Designing a minibinder against a helical face of KhpA

This site on KhpA, an RNA-binding protein from the Terrabacteria group, poses a problem of mixed chemistry. Its helices display leucines and isoleucines among serines, a threonine and several charged residues, so a binder has to cover hydrocarbon without stranding polar groups away from water.

Target sequence: MEQLISYIVKSLVDNPEKVEITTENESEKVVIVRVVVDPSDLGKVIGKGGKIANSIRTIIKSASAKSGRRFIVKISE

Starting binder sequence: SEEEELRREAEALARRIARRLKRMIKRYGEDPEKVEAYEAMAELVAFLIAKFRDKGNPKRALKALKALDEYLDELEEEQ

Folding the sequences together gives this model.
Amino acid sequence: MEQLISYIVKSLVDNPEKVEITTENESEKVVIVRVVVDPSDLGKVIGKGGKIANSIRTIIKSASAKSGRRFIVKISE
Amino acid sequence: SEEEELRREAEALARRIARRLKRMIKRYGEDPEKVEAYEAMAELVAFLIAKFRDKGNPKRALKALKALDEYLDELEEEQ
Repeated sequence: MEQLISYIVKSLVDNPEKVEITTENESEKVVIVRVVVDPSDLGKVIGKGGKIANSIRTIIKSASAKSGRRFIVKISE
Repeated sequence: SEEEELRREAEALARRIARRLKRMIKRYGEDPEKVEAYEAMAELVAFLIAKFRDKGNPKRALKALKALDEYLDELEEEQ
């Protein structure tokens, strides 16, 4: 999952070398996925009206369904 | 040129994935969570195709499309 998100985000940005994706367990039931991009690329990952970010969140929700854990995606610069 | 070949390969893969997603939506249309996920993937594929025509990097796009195609393989194997 992390690698799929990494490839998607890197295809969207102009500065793929500045993309950082990390996951951390906030609790046994909550995982935080942090996606950090260059400031000039933030809009490219968010998309018009947040549409691209929402698609990414939906894919993560689907991929995490069998784990029984809640994934929170934070996209920032 | 090598770049033109990569663009053709990426576009062909993107179109194949889009057709695959449409078939999966029809096949699993009774499961709203699966339909939601497949529709989200289809939106990303459409965006990647549009980006290639503008100024996208075909090599990175191809990597993302291959990873998505492999993810779809995993989803179908779990049935």

The 79-residue binder lays its second helix across target I8, L12, I52, S55, T58 and I59, while its third helix meets target L4, Y7, S11 and K66, among others. All structures and outcomes here come from computation, with nothing measured by experiment. Each variant is compared with its parent, the best design so far, and its replacements carry forward only if it becomes the new parent.

The first variant combines A40H, L44R and F47W in the second helix. Binder A40 rests on target S55 and T58, L44 on target I8, S55 and I59, and F47 on target L12 and I52. The combination is predicted to be severely damaging, and no reliable model of the complex emerges. Placing a charge among isoleucines is a plausible cause, but all three side chains grow, so crowding may also contribute.

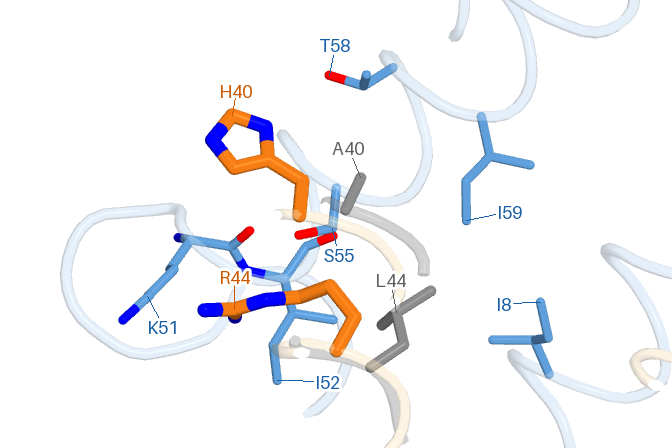
L44R and A40H are laid onto the parent's pose near target I8, S55, T58 and I59, with old side chains gray, new ones orange and target residues blue. Here and below, any dashes link polar atoms that lie close in one sampled model; the text counts only contacts that most of the models share.

Next come E43K, L48R and L68F. In the parent, binder E43 only grazes target K51 and S55, as L48 does target S11 and L12, and L68 target L4. The result is computed to be highly unfavorable, with the binder's placement left uncertain. Lysine near a target lysine and arginine near a target leucine both look mismatched, though their effects cannot be separated.

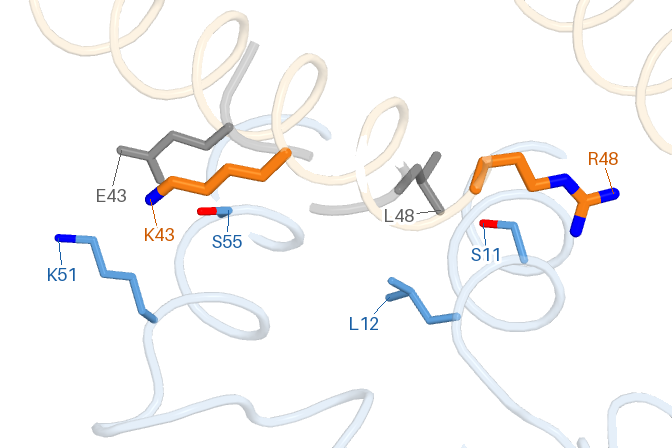
L48R and E43K appear with target S11, L12, K51 and S55.

A37R and K63P replace an alanine at the fringe of target T58 and S62 and a lysine lying against target Y7. The pair is predicted to be tolerated, and the parent stays. Binder R37 hydrogen-bonds to target S62, P63 still meets target Y7, and R60 gains a hydrogen bond to the backbone of target V13. These bonds may be worth little, or proline's cost in a helix may offset them.

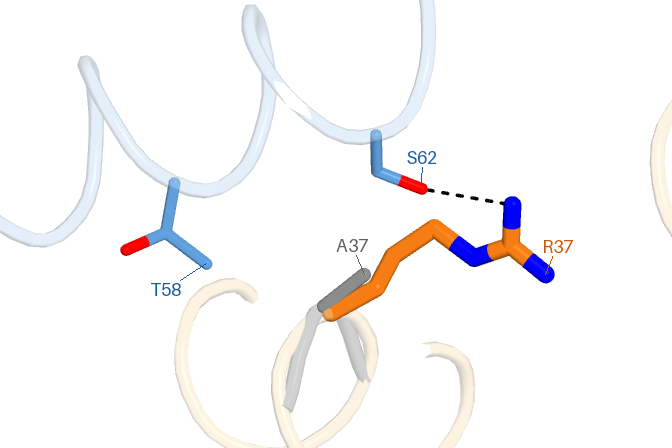
A37R is shown beside target T58 and S62.

L48A alone shortens a binder leucine that lightly touches target S11 and L12. It is computed to be unfavorable. The alanine has no lasting contact, and binder Y71 loses its packing against target A63, which suggests that the leucine helps seat this particular parent.

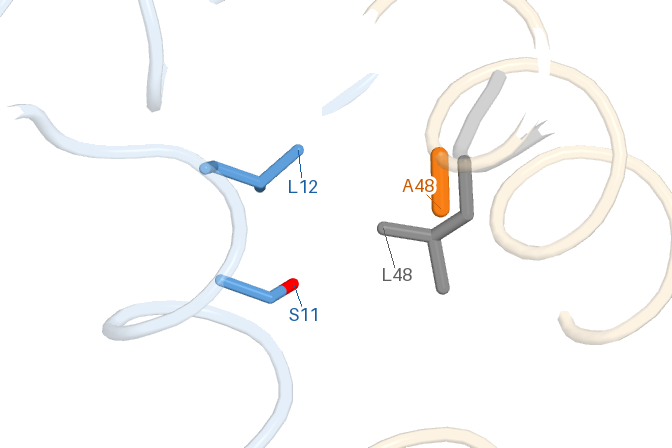
L48A is drawn with target S11 and L12.

K51R and Y71V act at opposite ends of the interface. Binder K51 lies against target L12 and hydrogen-bonds to its backbone, while Y71 covers target L4 and A63. This variant is predicted to be advantageous and becomes the parent. Binder R51 bonds to the backbones of target L12 and V13 and forms a salt bridge with target D14, and V71 keeps both of the tyrosine's partners. Binder L48 and L68 settle onto target L12 and I59, respectively, although E78 loses its salt bridge to target K66. Arginine's ability to engage several acceptors at once may explain the gain, but the smaller valine could contribute too.

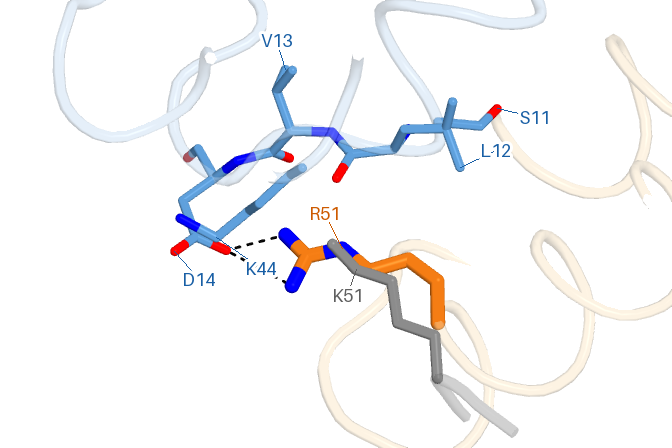
K51R appears near target L12, V13, D14 and K44.

K55R, A64I and A67W alter a loop lysine paired with target D14, an alanine against target Y7, and another alanine skimming target L4 and Y7. Together they are predicted to be very damaging. No dependable pose results, perhaps because the third helix runs too close to the target to accommodate such bulk.

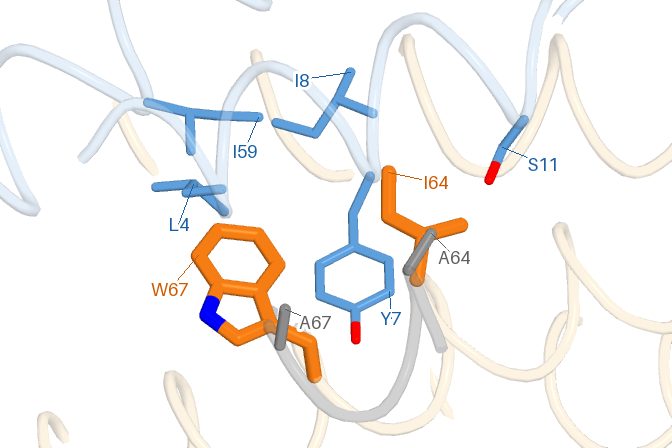
A64I and A67W are shown with target L4, Y7 and I8.

In L48Y, R51M and L75F, the outgoing leucines touch target L12 and S62, respectively, and the arginine engages target L12, V13 and D14. The computed outcome is strongly unfavorable, with no well-defined complex. Methionine cannot reproduce arginine's polar bonds, and the two new rings may add crowding.

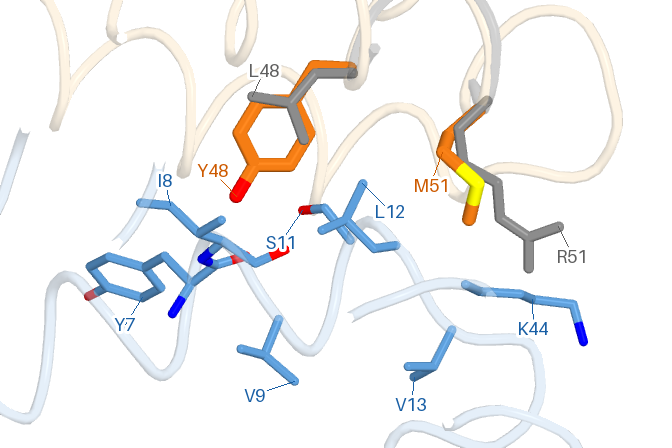
R51M and L48Y are laid onto the parent's pose near target S11, L12 and V13.

Another variant carries F47I, R51G and K55L. Binder F47 lies on target K51 and I52, while binder R51 and K55 both form salt bridges with target D14. The set is predicted to be severely damaging, and the binder cannot be placed with confidence. Removing both positive partners of the aspartate is a likely factor, and glycine may also loosen the helix.

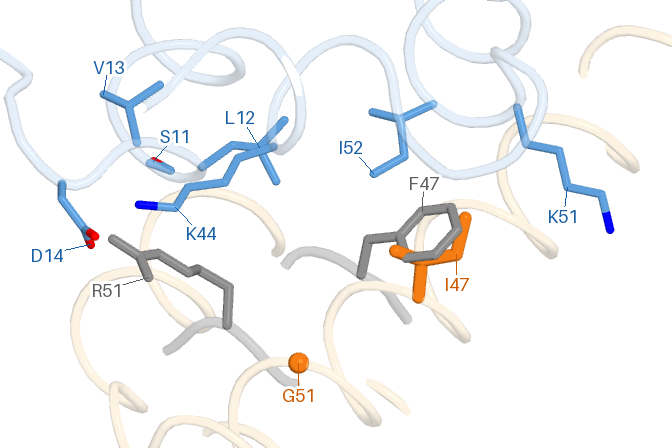
R51G and F47I appear with target L12, D14, K51 and I52.

F47A, R60N and E78R replace that same phenylalanine, an arginine touching target K10, S11 and P16, and a glutamate against target K66. The variant is computed to be favorable, and all three carry forward. Binder N60 rests on target K10 and S11, whereas A47 and R78 make only glancing contacts. Binder A40 now reaches target I59, and E43 and L44 press against target S55, although E43 loses its hydrogen bond there. Shedding bulk may let the second helix sit more snugly, but no single replacement can be credited.

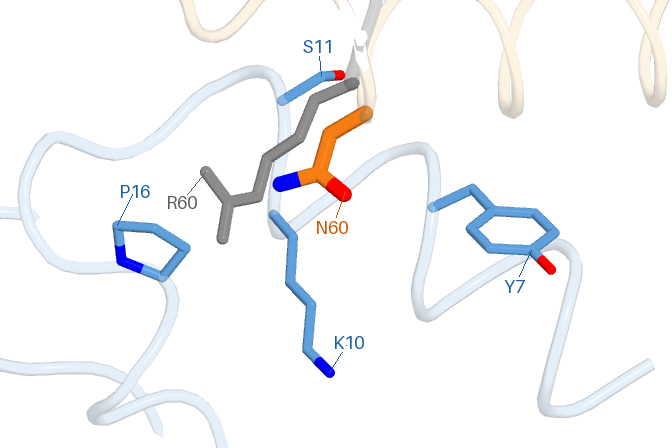
R60N is drawn with target Y7, K10, S11 and P16.

M41A trims a second-helix methionine that leans on target I59. This single replacement is predicted to be advantageous and joins the parent. The alanine scarcely reaches the isoleucine, and no new contacts account for the gain. Possibly the flexible methionine costs more to accommodate than its packing returns.

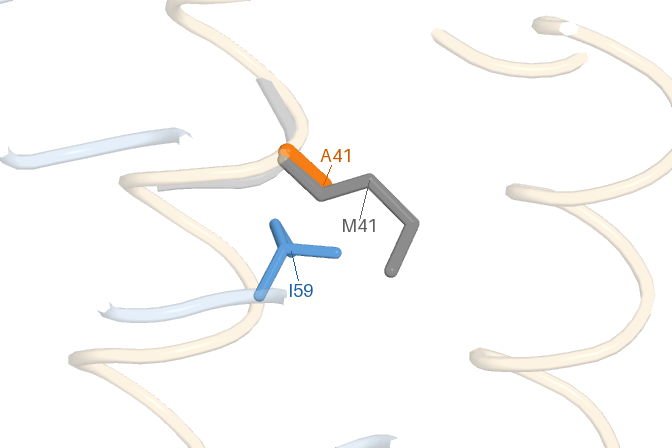
M41A is shown beside target I59.

E36A removes a binder glutamate lying against target T58. The replacement is predicted to be tolerated but is not kept. Alanine retains only a faint contact, so the glutamate's packing appears to matter little.

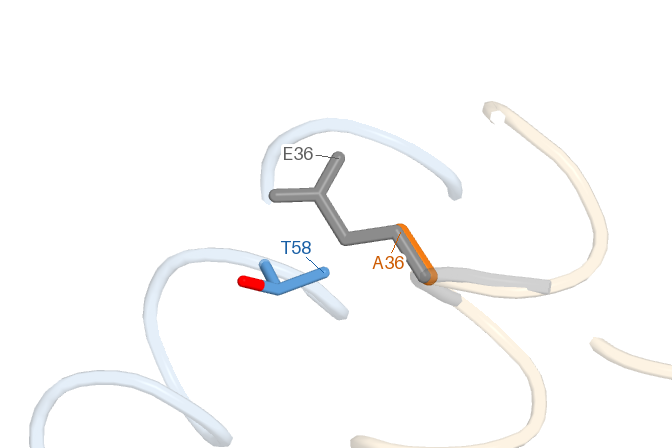
E36A appears next to target T58.

A37V, E43T and A61V come together. Binder A37 brushes target T58, I59 and S62, E43 touches target S55 and forms a salt bridge with target K51, and the backbone of A61 bonds to target S11. The effect is computed to be neutral. The valines add packing on target S62 and S11, but the salt bridge disappears and binder L44, V71 and L75 lose contacts, so gains and losses may cancel.

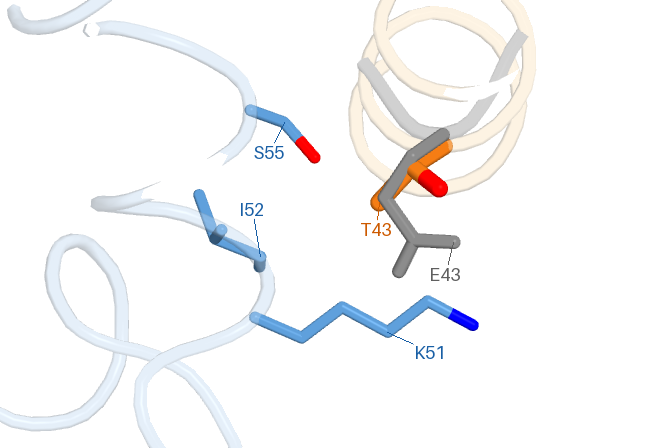
E43T is shown with target K51, I52 and S55.

E30G and K63Q change a loop glutamate with no lasting target contact and the lysine on target Y7. Both together are predicted to be tolerated, leaving the parent in place. Binder G30 stays off the target and Q63 keeps the tyrosine contact, which evidently needs no positive charge.

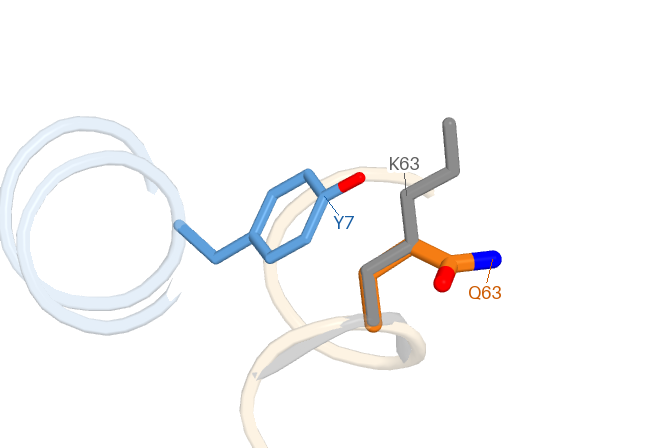
K63Q is drawn beside target Y7.

A40L, E43Q and K63Y replace the alanine nestled among target S55, T58 and I59, the glutamate paired with target K51, and the lysine on target Y7. This combination is computed to be highly unfavorable and yields no trustworthy pose. Since the salt bridge was lost without net harm in the variant with E43T, suspicion falls on added bulk at binder position 40 or 63.

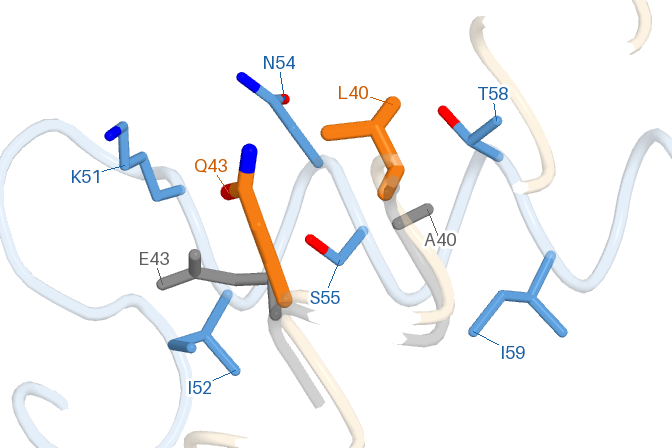
A40L and E43Q appear with target K51, S55, T58 and I59.

Of the binder residues changed by D31S, L48A and F52M, only L48 has steady contacts, with target S11 and L12. The trio is predicted to be advantageous and gives a new parent. Binder A48 just skims those residues, while S31 and M52 remain off the target. Binder E43 gains target I52, but R51 loses its bonds to the target backbone and approaches the like charge of target K44. These contacts do not readily explain the gain. Because L48A alone was unfavorable earlier, either its companions compensate or the altered parent accepts it better.

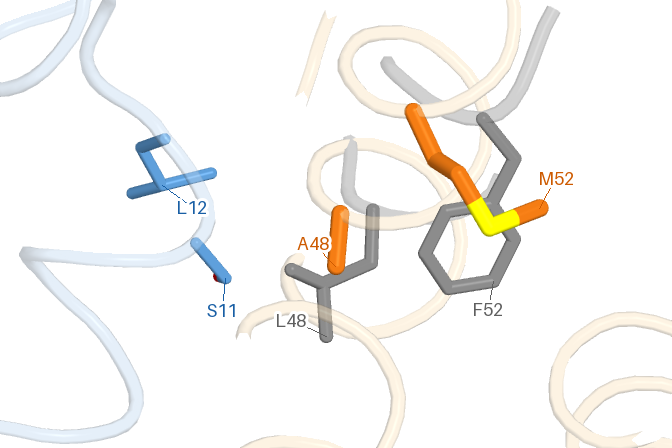
L48A and F52M are shown with target S11 and L12.

E5R, E43T and K63Q involve a first-helix glutamate away from the interface, the glutamate against target K51, I52 and S55, and the lysine on target Y7. They are computed to make little difference. Binder T43 still touches target K51 and S55 without a salt bridge, Q63 stays on the tyrosine, and N60 loses target K10.

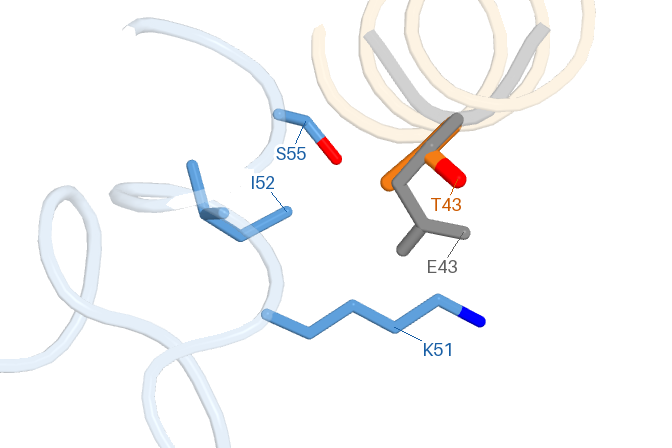
E43T is drawn near target K51, I52 and S55.

E36D, K63Y and L68A change binder residues that rest on target T58, Y7 and I59, respectively. The variant is predicted to be very damaging, and its docking is unresolved. Uncovering the isoleucine could be responsible. However, K63Y also occurs in an earlier strongly unfavorable variant, so the tyrosine is a suspect as well.

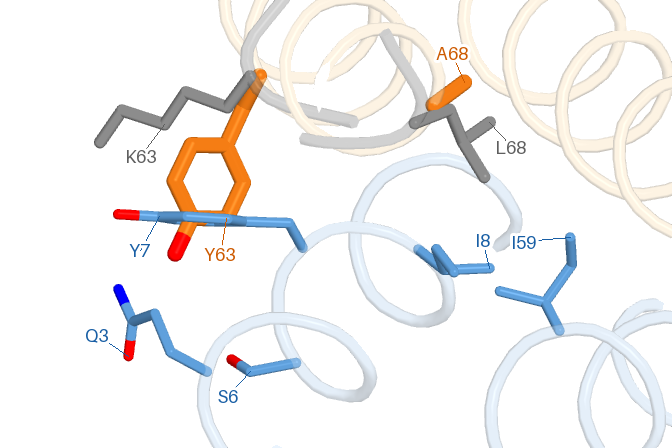
K63Y and L68A are laid onto the parent's pose near target Y7, I8 and I59.

E30G by itself replaces the binder loop glutamate that has no stable partner on the target. It is predicted to be tolerated, without gain. Glycine finds no partner either, consistent with a position outside the interface.

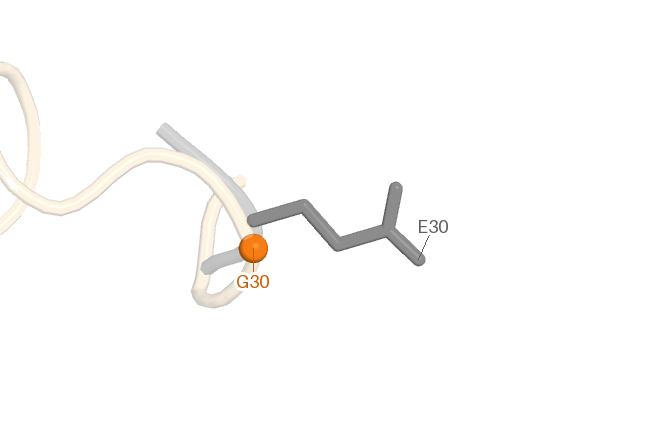
E30G is shown with no target residue close enough to draw.

P32E and E43T replace a second-helix proline that stays off the target and the glutamate paired with target K51. The computed outcome is essentially unchanged, so the parent stands. Binder E32 makes no steady contact, T43 meets target K51 and S55, and K55 gains packing on target D14. The salt bridge at binder position 43 again looks dispensable.

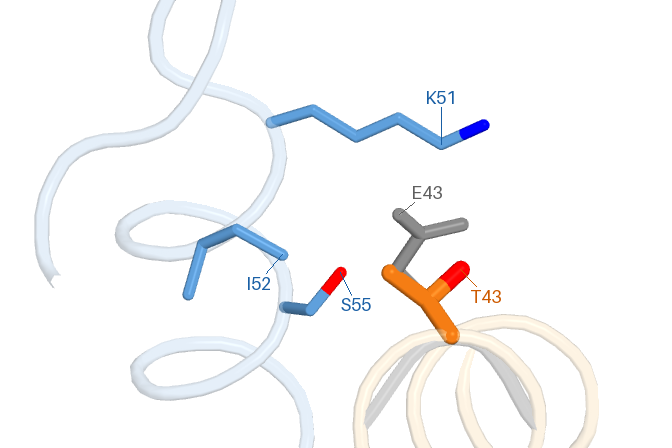
E43T appears beside target K51, I52 and S55.

The best design overall carries D31S, M41A, F47A, L48A, K51R, F52M, R60N, Y71V and E78R. It is computed to be far more favorable than the start, with a confidently modelled interface.

Final binder sequence: SEEEELRREAEALARRIARRLKRMIKRYGESPEKVEAYEAAAELVAAAIARMRDKGNPKNALKALKALDEVLDELEERQ

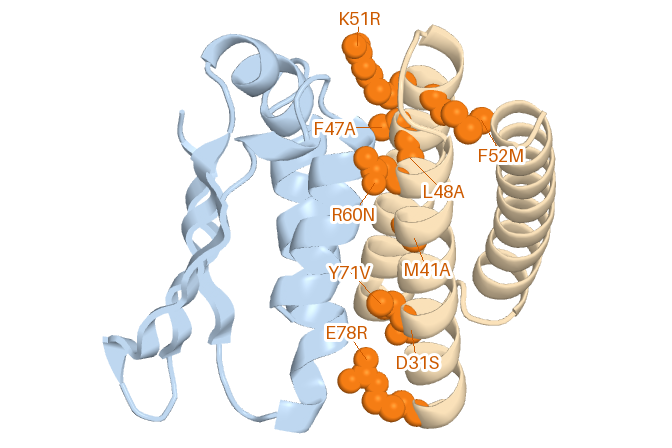
The final complex has the target in pale blue and the binder in pale orange, with side chains that differ from the start as orange spheres.

For this target, the predictions favor an aliphatic center bordered by small residues. Binder L44 covers target I8, I56 and I59, supported by L68 on target I59, V71 on target L4 and A63, and L75 on target S62. Alanine is preferred to methionine at binder position 41 and appears to suit 40, 47, 64 and 67, although those were changed only in combinations. At position 48, its value depends on the rest of the design.

At the edges, the predictions favor arginine at binder position 51, facing target D14, and the best design sets polar N60 and R78 against target K10 and K66. Binder positions 36, 43 and 63 are more forgiving, accepting alanine, threonine and glutamine, respectively. The features to avoid, all inferred from combined replacements, are arginine at binder position 44 or 48, large side chains at 40, 64 and 67, tyrosine at 63, and loss of either the leucine at 68 or the positive charge at 51.